# Nanobody variants against a Fibrobacteraceae glyoxylase-like hydrolase

The target is a glyoxylase-like metal-dependent hydrolase (beta-lactamase superfamily II) from Fibrobacteraceae.

Target sequence: MKIQGFVCNPFQENAYLVYDEANGEALLIDPGFYNEDEFLKADCFVKKNGLTVRRVLNTHLHLDHCMGNGWVLRKWNLEAEASENDLFLIQHADHQAQMFSLALEETLPLPKSFLKEGDLILVGNIQLKVIEVPGHSRGGLAFYEERENILFVGDTLFRGSYGRTDLPGGDTEKLFDSIRQKLLVLPDDTLVLCGHGPATTIGDEKLQFGLQS

Starting nanobody, numbered sequentially along the chain: AVQLQASGGGFVQPGGSLRLSCAASGFTSSRYAMGWFRQAPGKEREFVSAILRNDVFTYYADSVKGRFTISRDNSKNTVYLQMNSLRAEDTATYYCARDKKPYGPGGEDPDDYYVWGQGTQVTVSS

Co-folded model of the target and the binder:
Amino acid sequence: MKIQGFVCNPFQENAYLVYDEANGEALLIDPGFYNEDEFLKADCFVKKNGLTVRRVLNTHLHLDHCMGNGWVLRKWNLEAEASENDLFLIQHADHQAQMFSLALEETLPLPKSFLKEGDLILVGNIQLKVIEVPGHSRGGLAFYEERENILFVGDTLFRGSYGRTDLPGGDTEKLFDSIRQKLLVLPDDTLVLCGHGPATTIGDEKLQFGLQS
Amino acid sequence: AVQLQASGGGFVQPGGSLRLSCAASGFTSSRYAMGWFRQAPGKEREFVSAILRNDVFTYYADSVKGRFTISRDNSKNTVYLQMNSLRAEDTATYYCARDKKPYGPGGEDPDDYYVWGQGTQVTVSS
Repeated sequence: MKIQGFVCNPFQENAYLVYDEANGEALLIDPGFYNEDEFLKADCFVKKNGLTVRRVLNTHLHLDHCMGNGWVLRKWNLEAEASENDLFLIQHADHQAQMFSLALEETLPLPKSFLKEGDLILVGNIQLKVIEVPGHSRGGLAFYEERENILFVGDTLFRGSYGRTDLPGGDTEKLFDSIRQKLLVLPDDTLVLCGHGPATTIGDEKLQFGLQS
Repeated sequence: AVQLQASGGGFVQPGGSLRLSCAASGFTSSRYAMGWFRQAPGKEREFVSAILRNDVFTYYADSVKGRFTISRDNSKNTVYLQMNSLRAEDTATYYCARDKKPYGPGGEDPDDYYVWGQGTQVTVSS
């Protein structure tokens, strides 16, 4: 399994293309494409490497993680999958664009397929377990690849930090419960790929929460 | 003994290319995040690039994105940095480093790396 990151939009959001090099099957997490040029970088990578994107996932539906959902629908005929609990965020994408001073030139497609705790996402030999992690948003999701021990965590956990909870649907107590009860219980050597900034591990983040790793 | 040996530096004109090598001994490099850092005279050591365990992920400092490529040859236990379109500001001593633990995330902070190679000099004429 290989992962290609793309840094998108003015918030430096991390989109992740997860693919099996042997069979070319891929999925895309959090396509935050701000414009055509950002989409074309990902599309060129997919074509150059003989990849087929089968599924598109959103960890949550803040605009910087989903504003490329229209591009992937138009260009790849793929509808993004997310938690139903975040649907109110994307329904009001124009309000998010105004609040964050982002240019949004389209009405974003709404997810029609919803992910829940314990769901399995299968793309070729790639298997992601869905973990519900509310707090940064109501419908925050993490995607856990158990065999390679890799976690796509969106904006719930960062290297040395954690997601803000002061936006609509945020809840500080729920965020810390999600981190402690769902994420910090994973193996210490779990690689954490964040929605912004550098990678970390569960063991490293335990230390910053006063836990031994 | 755990050791890293960096090599491949030299003098190059602007727009030129070099490939740096970091030979690892005493451990299996594919289990670790491996990083490249650089230090110009009078400056702090700065992050260049990292490759994570099993080559699952790579990332780069903004100043080198699109110009530099990190890779690893597991059969030679060696990490490479292909440097293209070199500029005068790329002039520095380049160091390779290993994360403190297997399956670590690497990072941009030199203090997250505990095994360091000797540096190799890259000089780009202006």

All structures and binding outcomes described here come from computational prediction, not from measurement.

## 1. Gly107Arg

In the starting design, the first baseline, Gly107 of the binder's CDR3 loop only grazes target Arg159. For the binder carrying Gly107Arg, predicted association is strongly disfavored relative to the baseline. The mutant has no reliable bound pose. A bulky cation beside target Arg159 may be repelled, or the loop may need glycine's flexibility.

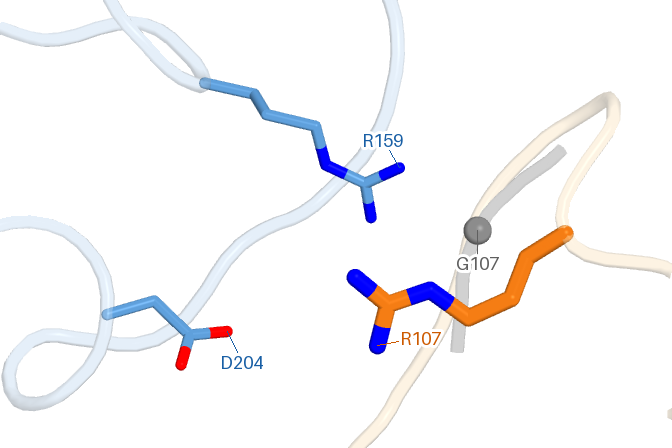
Gly107Arg with target Arg159 and Asp204, showing the old side chain in gray, the new one in orange and target residues in blue. Each close-up shows one of several predicted models, with close polar atoms joined by dashes; the text counts only contacts that most of the models share.

## 2. Asp112Gln

Asp112 in CDR3 forms a salt bridge with target Arg159. Applied to the baseline, Asp112Gln heavily disfavors predicted binding. The binder can no longer be placed with confidence, probably because a neutral amide cannot replace the charge pairing.

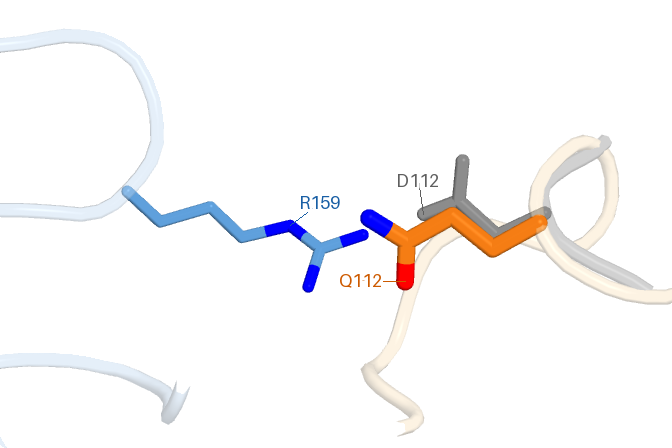
Asp112Gln, laid onto the baseline pose, with target Arg159.

## 3. Pro105His

Pro105 in CDR3 rests against the target loop of Ala199, Thr200 and Thr201. What Pro105His does is sharply reduce modelled binding. No dependable complex emerges, which suggests that the larger, polar histidine cannot reproduce proline's compact fit or its restraint on the backbone.

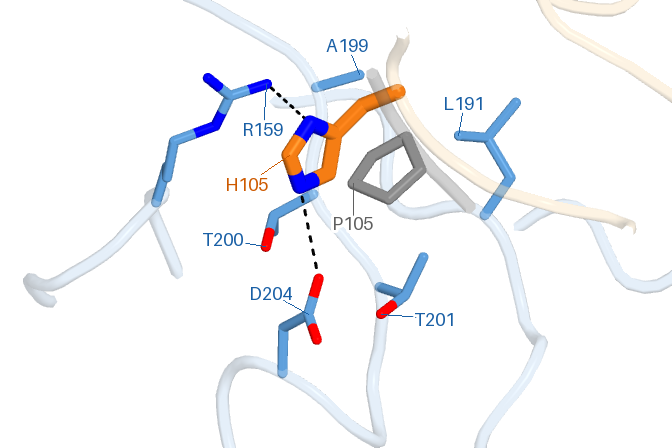
Pro105His with target Arg159, Ala199, Thr200 and Thr201.

## 4. Val56Ile

Val56 in CDR2 makes a backbone-to-backbone hydrogen bond with target Ile3 and packs against target Ile150, both in strands. The effect of Val56Ile is to raise predicted affinity. Ile56 keeps both contacts and also reaches target Met1, so its extra carbon likely extends the hydrophobic packing. This mutant becomes the baseline.

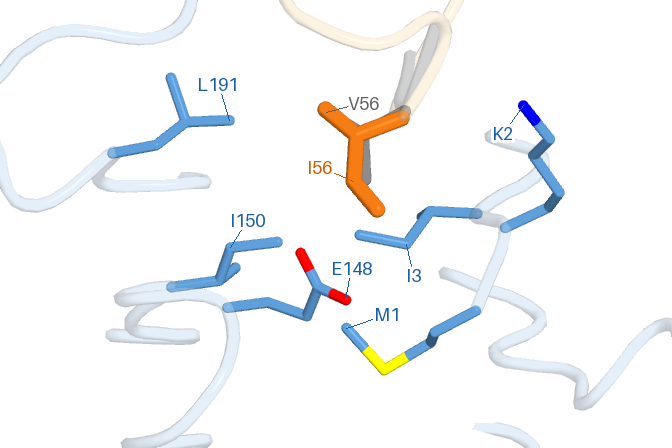
Val56Ile with target Met1, Ile3 and Ile150.

## 5. Asp55Glu

Asp55 in CDR2 hydrogen-bonds through its backbone to target Lys2. With Asp55Glu, computed association is far less favorable than for the baseline. The bound arrangement becomes uncertain. The charge is conserved, so the longer side chain may fit poorly, although the backbone contact does not explain the loss.

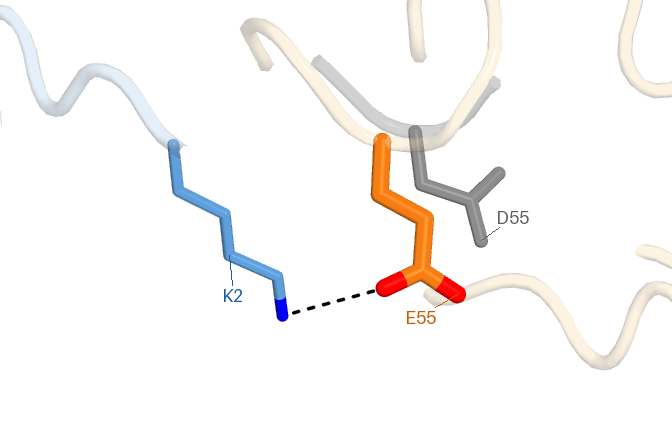
Asp55Glu with target Lys2.

## 6. Phe57Asn

In the baseline, Phe57 of CDR2 lies against target strand residues Ile3, Gly5, Tyr16 and Leu193. Phe57Asn is predicted to disfavor binding strongly. No convincing pose remains, and a small polar amide is presumably a poor cover for this largely hydrophobic patch.

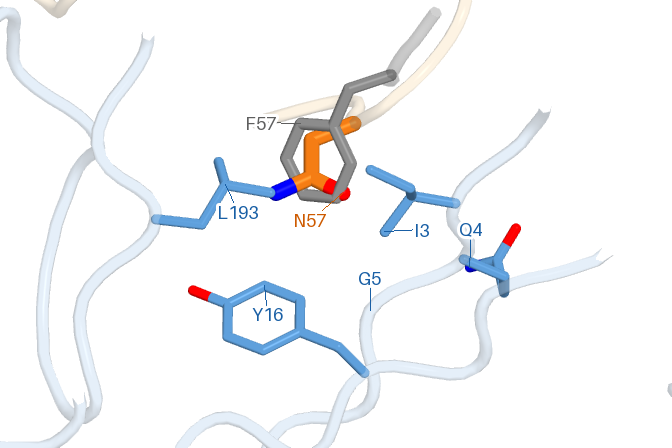
Phe57Asn with target Ile3, Gly5, Tyr16 and Leu193.

## 7. Arg53His

Arg53 in CDR2 hydrogen-bonds to the backbone of target Glu148 and Asn149. Arg53His greatly reduces expected binding. The mutant cannot be positioned reliably on the target. Histidine is shorter and mostly uncharged, and probably lacks the reach to make the same bonds.

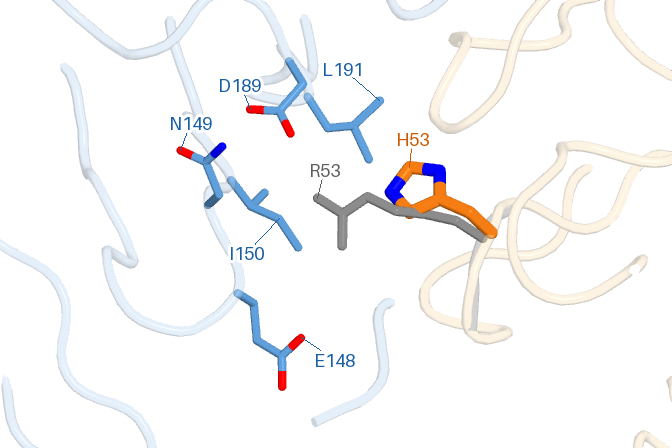
Arg53His, laid onto the baseline pose, with target Glu148, Asn149 and Asp189.

## 8. Asp109Ser

Asp109 in CDR3 has no persistent contact with the target. In this binder, Asp109Ser raises predicted affinity by a large margin. Ser109 makes no lasting contact either. Elsewhere, binder Phe57 loses its contact with target Gly5, and binder Tyr59 loses a hydrogen bond to the backbone of target Ala199.

The contacts do not explain the gain, though removing a negative charge might help CDR3 adopt its bound shape. The baseline now carries Val56Ile + Asp109Ser.

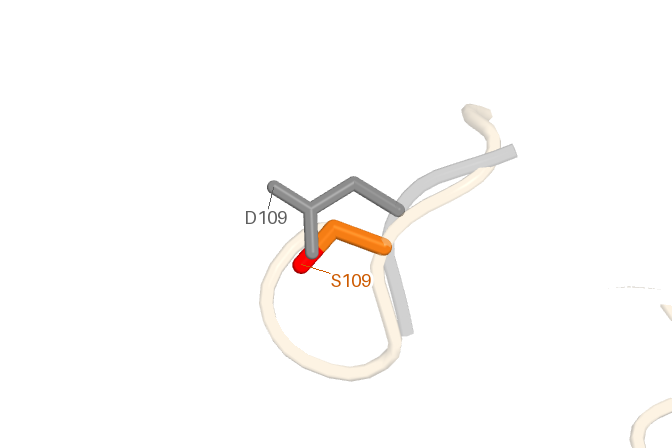
Asp109Ser, with no target residue near enough to be drawn.

## 9. Phe57Met

Binder Phe57 now touches target Ile3, Tyr16 and Leu193. For the binder carrying Phe57Met, predicted association is favored over the baseline. Met57 meets the same residues, so an aromatic ring appears unnecessary, and a flexible nonpolar chain may settle more closely onto the patch. The baseline becomes Val56Ile + Phe57Met + Asp109Ser.

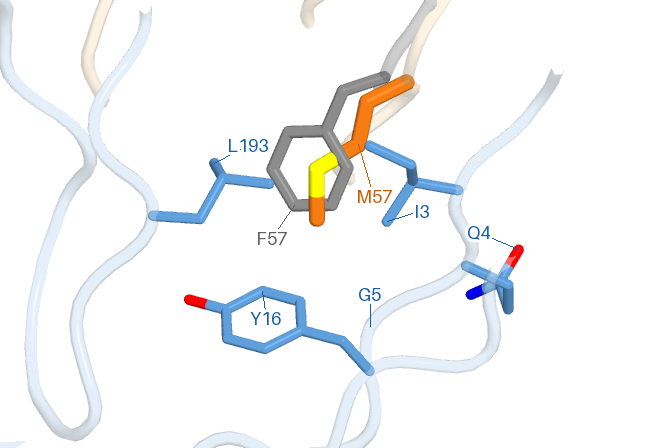
Phe57Met with target Ile3, Tyr16 and Leu193.

## 10. Pro105Phe

Binder Pro105 still sits against target Ala199, Thr200 and Thr201. Applied to the baseline, Pro105Phe strongly disfavors modelled binding. Phe105 touches target Arg159, Ala199 and Thr200 but not Thr201, and binder Gly106 loses its backbone hydrogen bond to Arg159. The bulky ring, or the loss of proline's rigidity, likely shifts the loop.

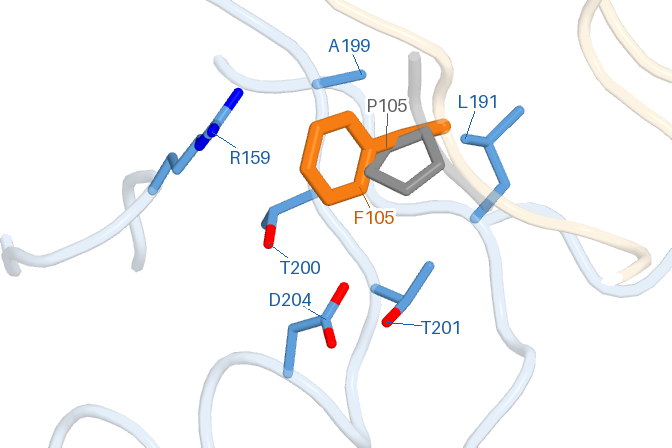
Pro105Phe with target Arg159, Ala199, Thr200 and Thr201.

## 11. Gly106Gln

Gly106 in CDR3 uses its backbone to hydrogen-bond with target Arg159. What Gly106Gln does is cut predicted binding severely. Gln106 lacks that bond and only brushes Arg159. The bond may depend on a backbone conformation that glycine adopts more easily than other residues.

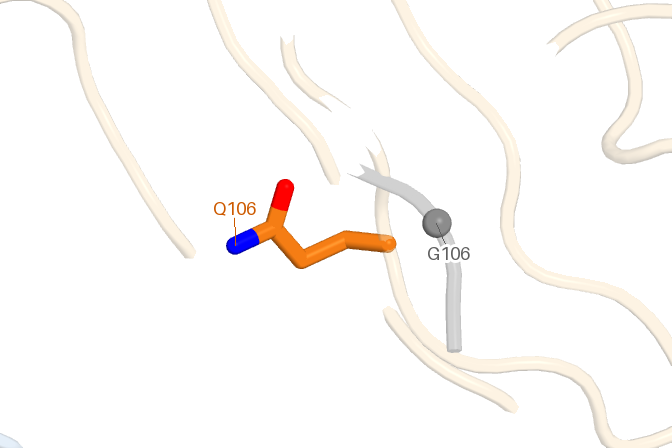
Gly106Gln, with no target residue close enough to appear.

## 12. Pro105Ile

This change again replaces the binder proline that lies on target Ala199, Thr200 and Thr201. Pro105Ile lowers computed affinity greatly. Ile105 retains only Ala199 and Thr200, while target Arg159 loses both its hydrogen bond with binder Gly106 and its salt bridge with binder Asp112. Hydrophobicity alone seems unable to substitute for proline's shaping of CDR3.

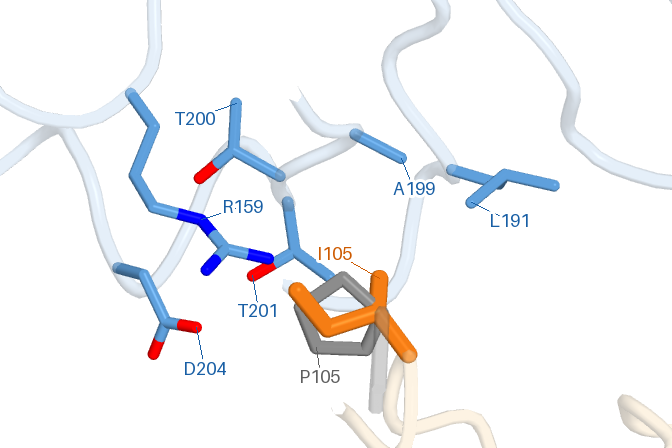
Pro105Ile with target Arg159, Ala199, Thr200 and Thr201.

## 13. Asp55Gly

Binder Asp55 contacts target Lys2 through a backbone hydrogen bond. For the binder carrying Asp55Gly, predicted association is on par with the baseline. Gly55 keeps the bond, suggesting that the acidic side chain is dispensable.

Nearby, binder Arg53 trades its bonds to target Glu148 and Asn149 for one to the backbone of target Asp189 and packing against target Leu191. Binder Ile56 loses contact with target Ile150. These shifts may roughly cancel, and the change is not carried forward.

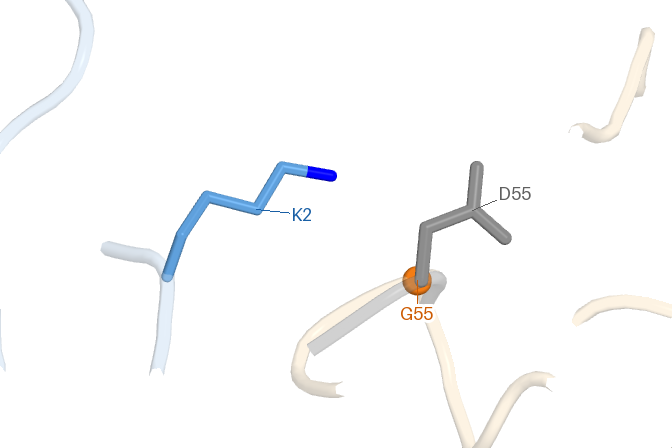
Asp55Gly with target Lys2.

## 14. Pro105Leu

Leucine replaces binder Pro105, which contacts target Ala199, Thr200 and Thr201. Applied to the baseline, Pro105Leu is expected to disfavor binding heavily. Leu105 keeps all of these contacts, and binder Asn54 gains a hydrogen bond to target Glu148. However, binder Gly106 loses its bond to target Arg159, and binder Ile56 and Met57 part from target Met1 and Tyr16, respectively. Local packing is apparently not enough, and proline may help set how the whole binder sits.

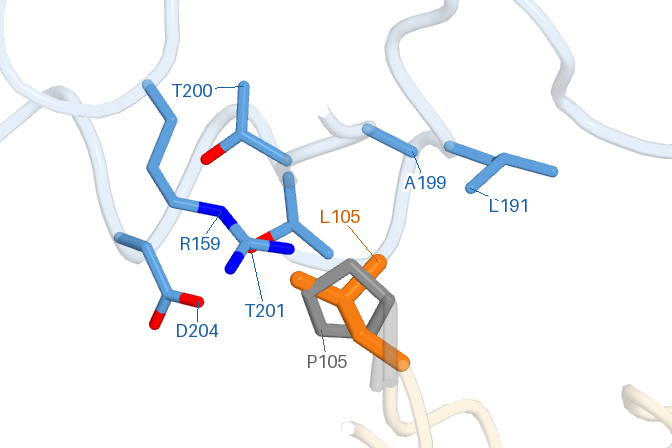
Pro105Leu with target Arg159, Ala199, Thr200 and Thr201.

## 15. Met57Trp

Binder Met57 covers target Ile3, Tyr16 and Leu193. Met57Trp sharply reduces predicted binding. No well-defined complex is obtained. Although tryptophan is hydrophobic, its rigid double ring is probably too large for a site that accepts methionine and phenylalanine.

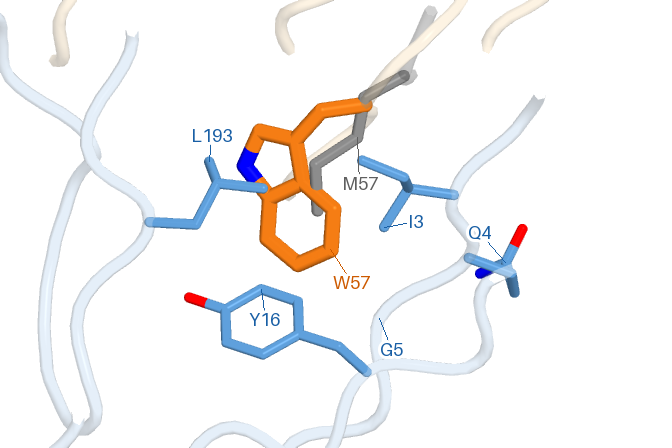
Met57Trp with target Ile3, Gly5, Tyr16 and Leu193.

## 16. Ile56Glu

Binder Ile56 packs against target Met1 and Ile150 and pairs its backbone with that of target Ile3. The effect of Ile56Glu is a much lower modelled affinity. Glu56 keeps the backbone bond and the Ile150 contact, but loses Met1 and lies close to the like charge of target Glu148. Binder Arg53 gains a bond to the backbone of target Asp189 and packing against target Leu191. Repulsion and poorer hydrophobic contact likely outweigh those gains, and the baseline is retained.

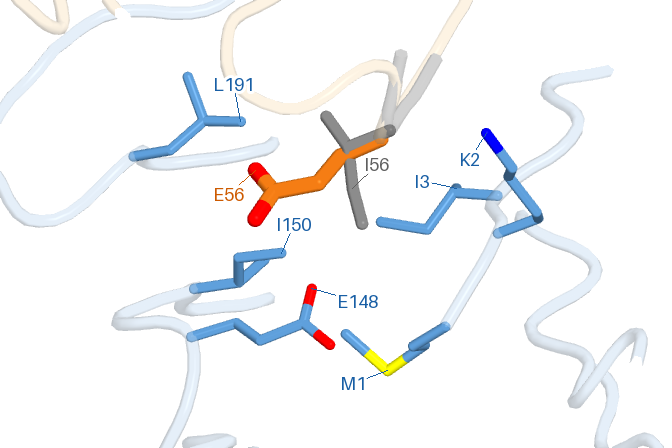
Ile56Glu with target Met1, Ile3, Glu148 and Ile150.

## Best design and target preferences

The highest-ranked design is Val56Ile + Phe57Met + Asp109Ser. It is predicted to bind far better than the starting nanobody, and its interface is modelled with confidence.

Final sequence: AVQLQASGGGFVQPGGSLRLSCAASGFTSSRYAMGWFRQAPGKEREFVSAILRNDIMTYYADSVKGRFTISRDNSKNTVYLQMNSLRAEDTATYYCARDKKPYGPGGESPDDYYVWGQGTQVTVSS

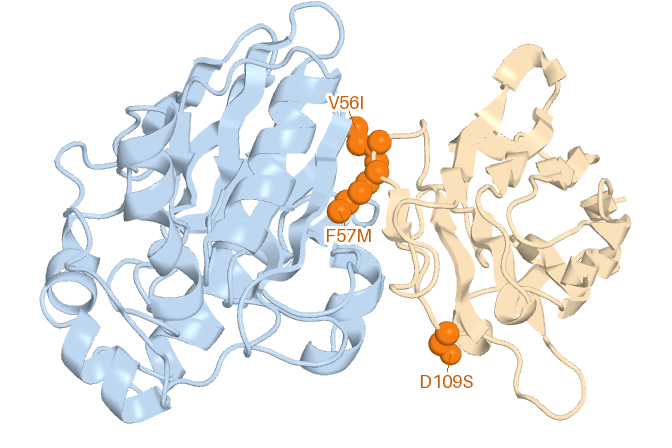
The whole final complex, with the target in pale blue, the binder in pale orange and the side chains that differ from the start as orange spheres.

In CDR2, the predictions favor nonpolar side chains of suitable size. Isoleucine at position 56 spans target Met1 and Ile150, and methionine at 57 covers target Ile3, Tyr16 and Leu193. Arginine is preferred to histidine at 53, where it reaches the target backbone. Position 55 bonds through its own backbone and accepts aspartate or glycine.

In CDR3, the predictions favor Pro105 against the target loop from Ala199 to Thr201, with binder Gly106 and Asp112 holding target Arg159. They also favor glycine at 107 and serine over aspartate at 109. Binder Leu52, Lys101 and Tyr103 contact target Leu191, Asp204 and Asp189, respectively, but their importance is untested.

The changes to avoid, according to these predictions, are replacing Pro105, putting long side chains at 106 or 107, neutralizing Asp112 and lengthening Asp55. The same applies to an acid at 56 and to a small polar or oversized residue at 57.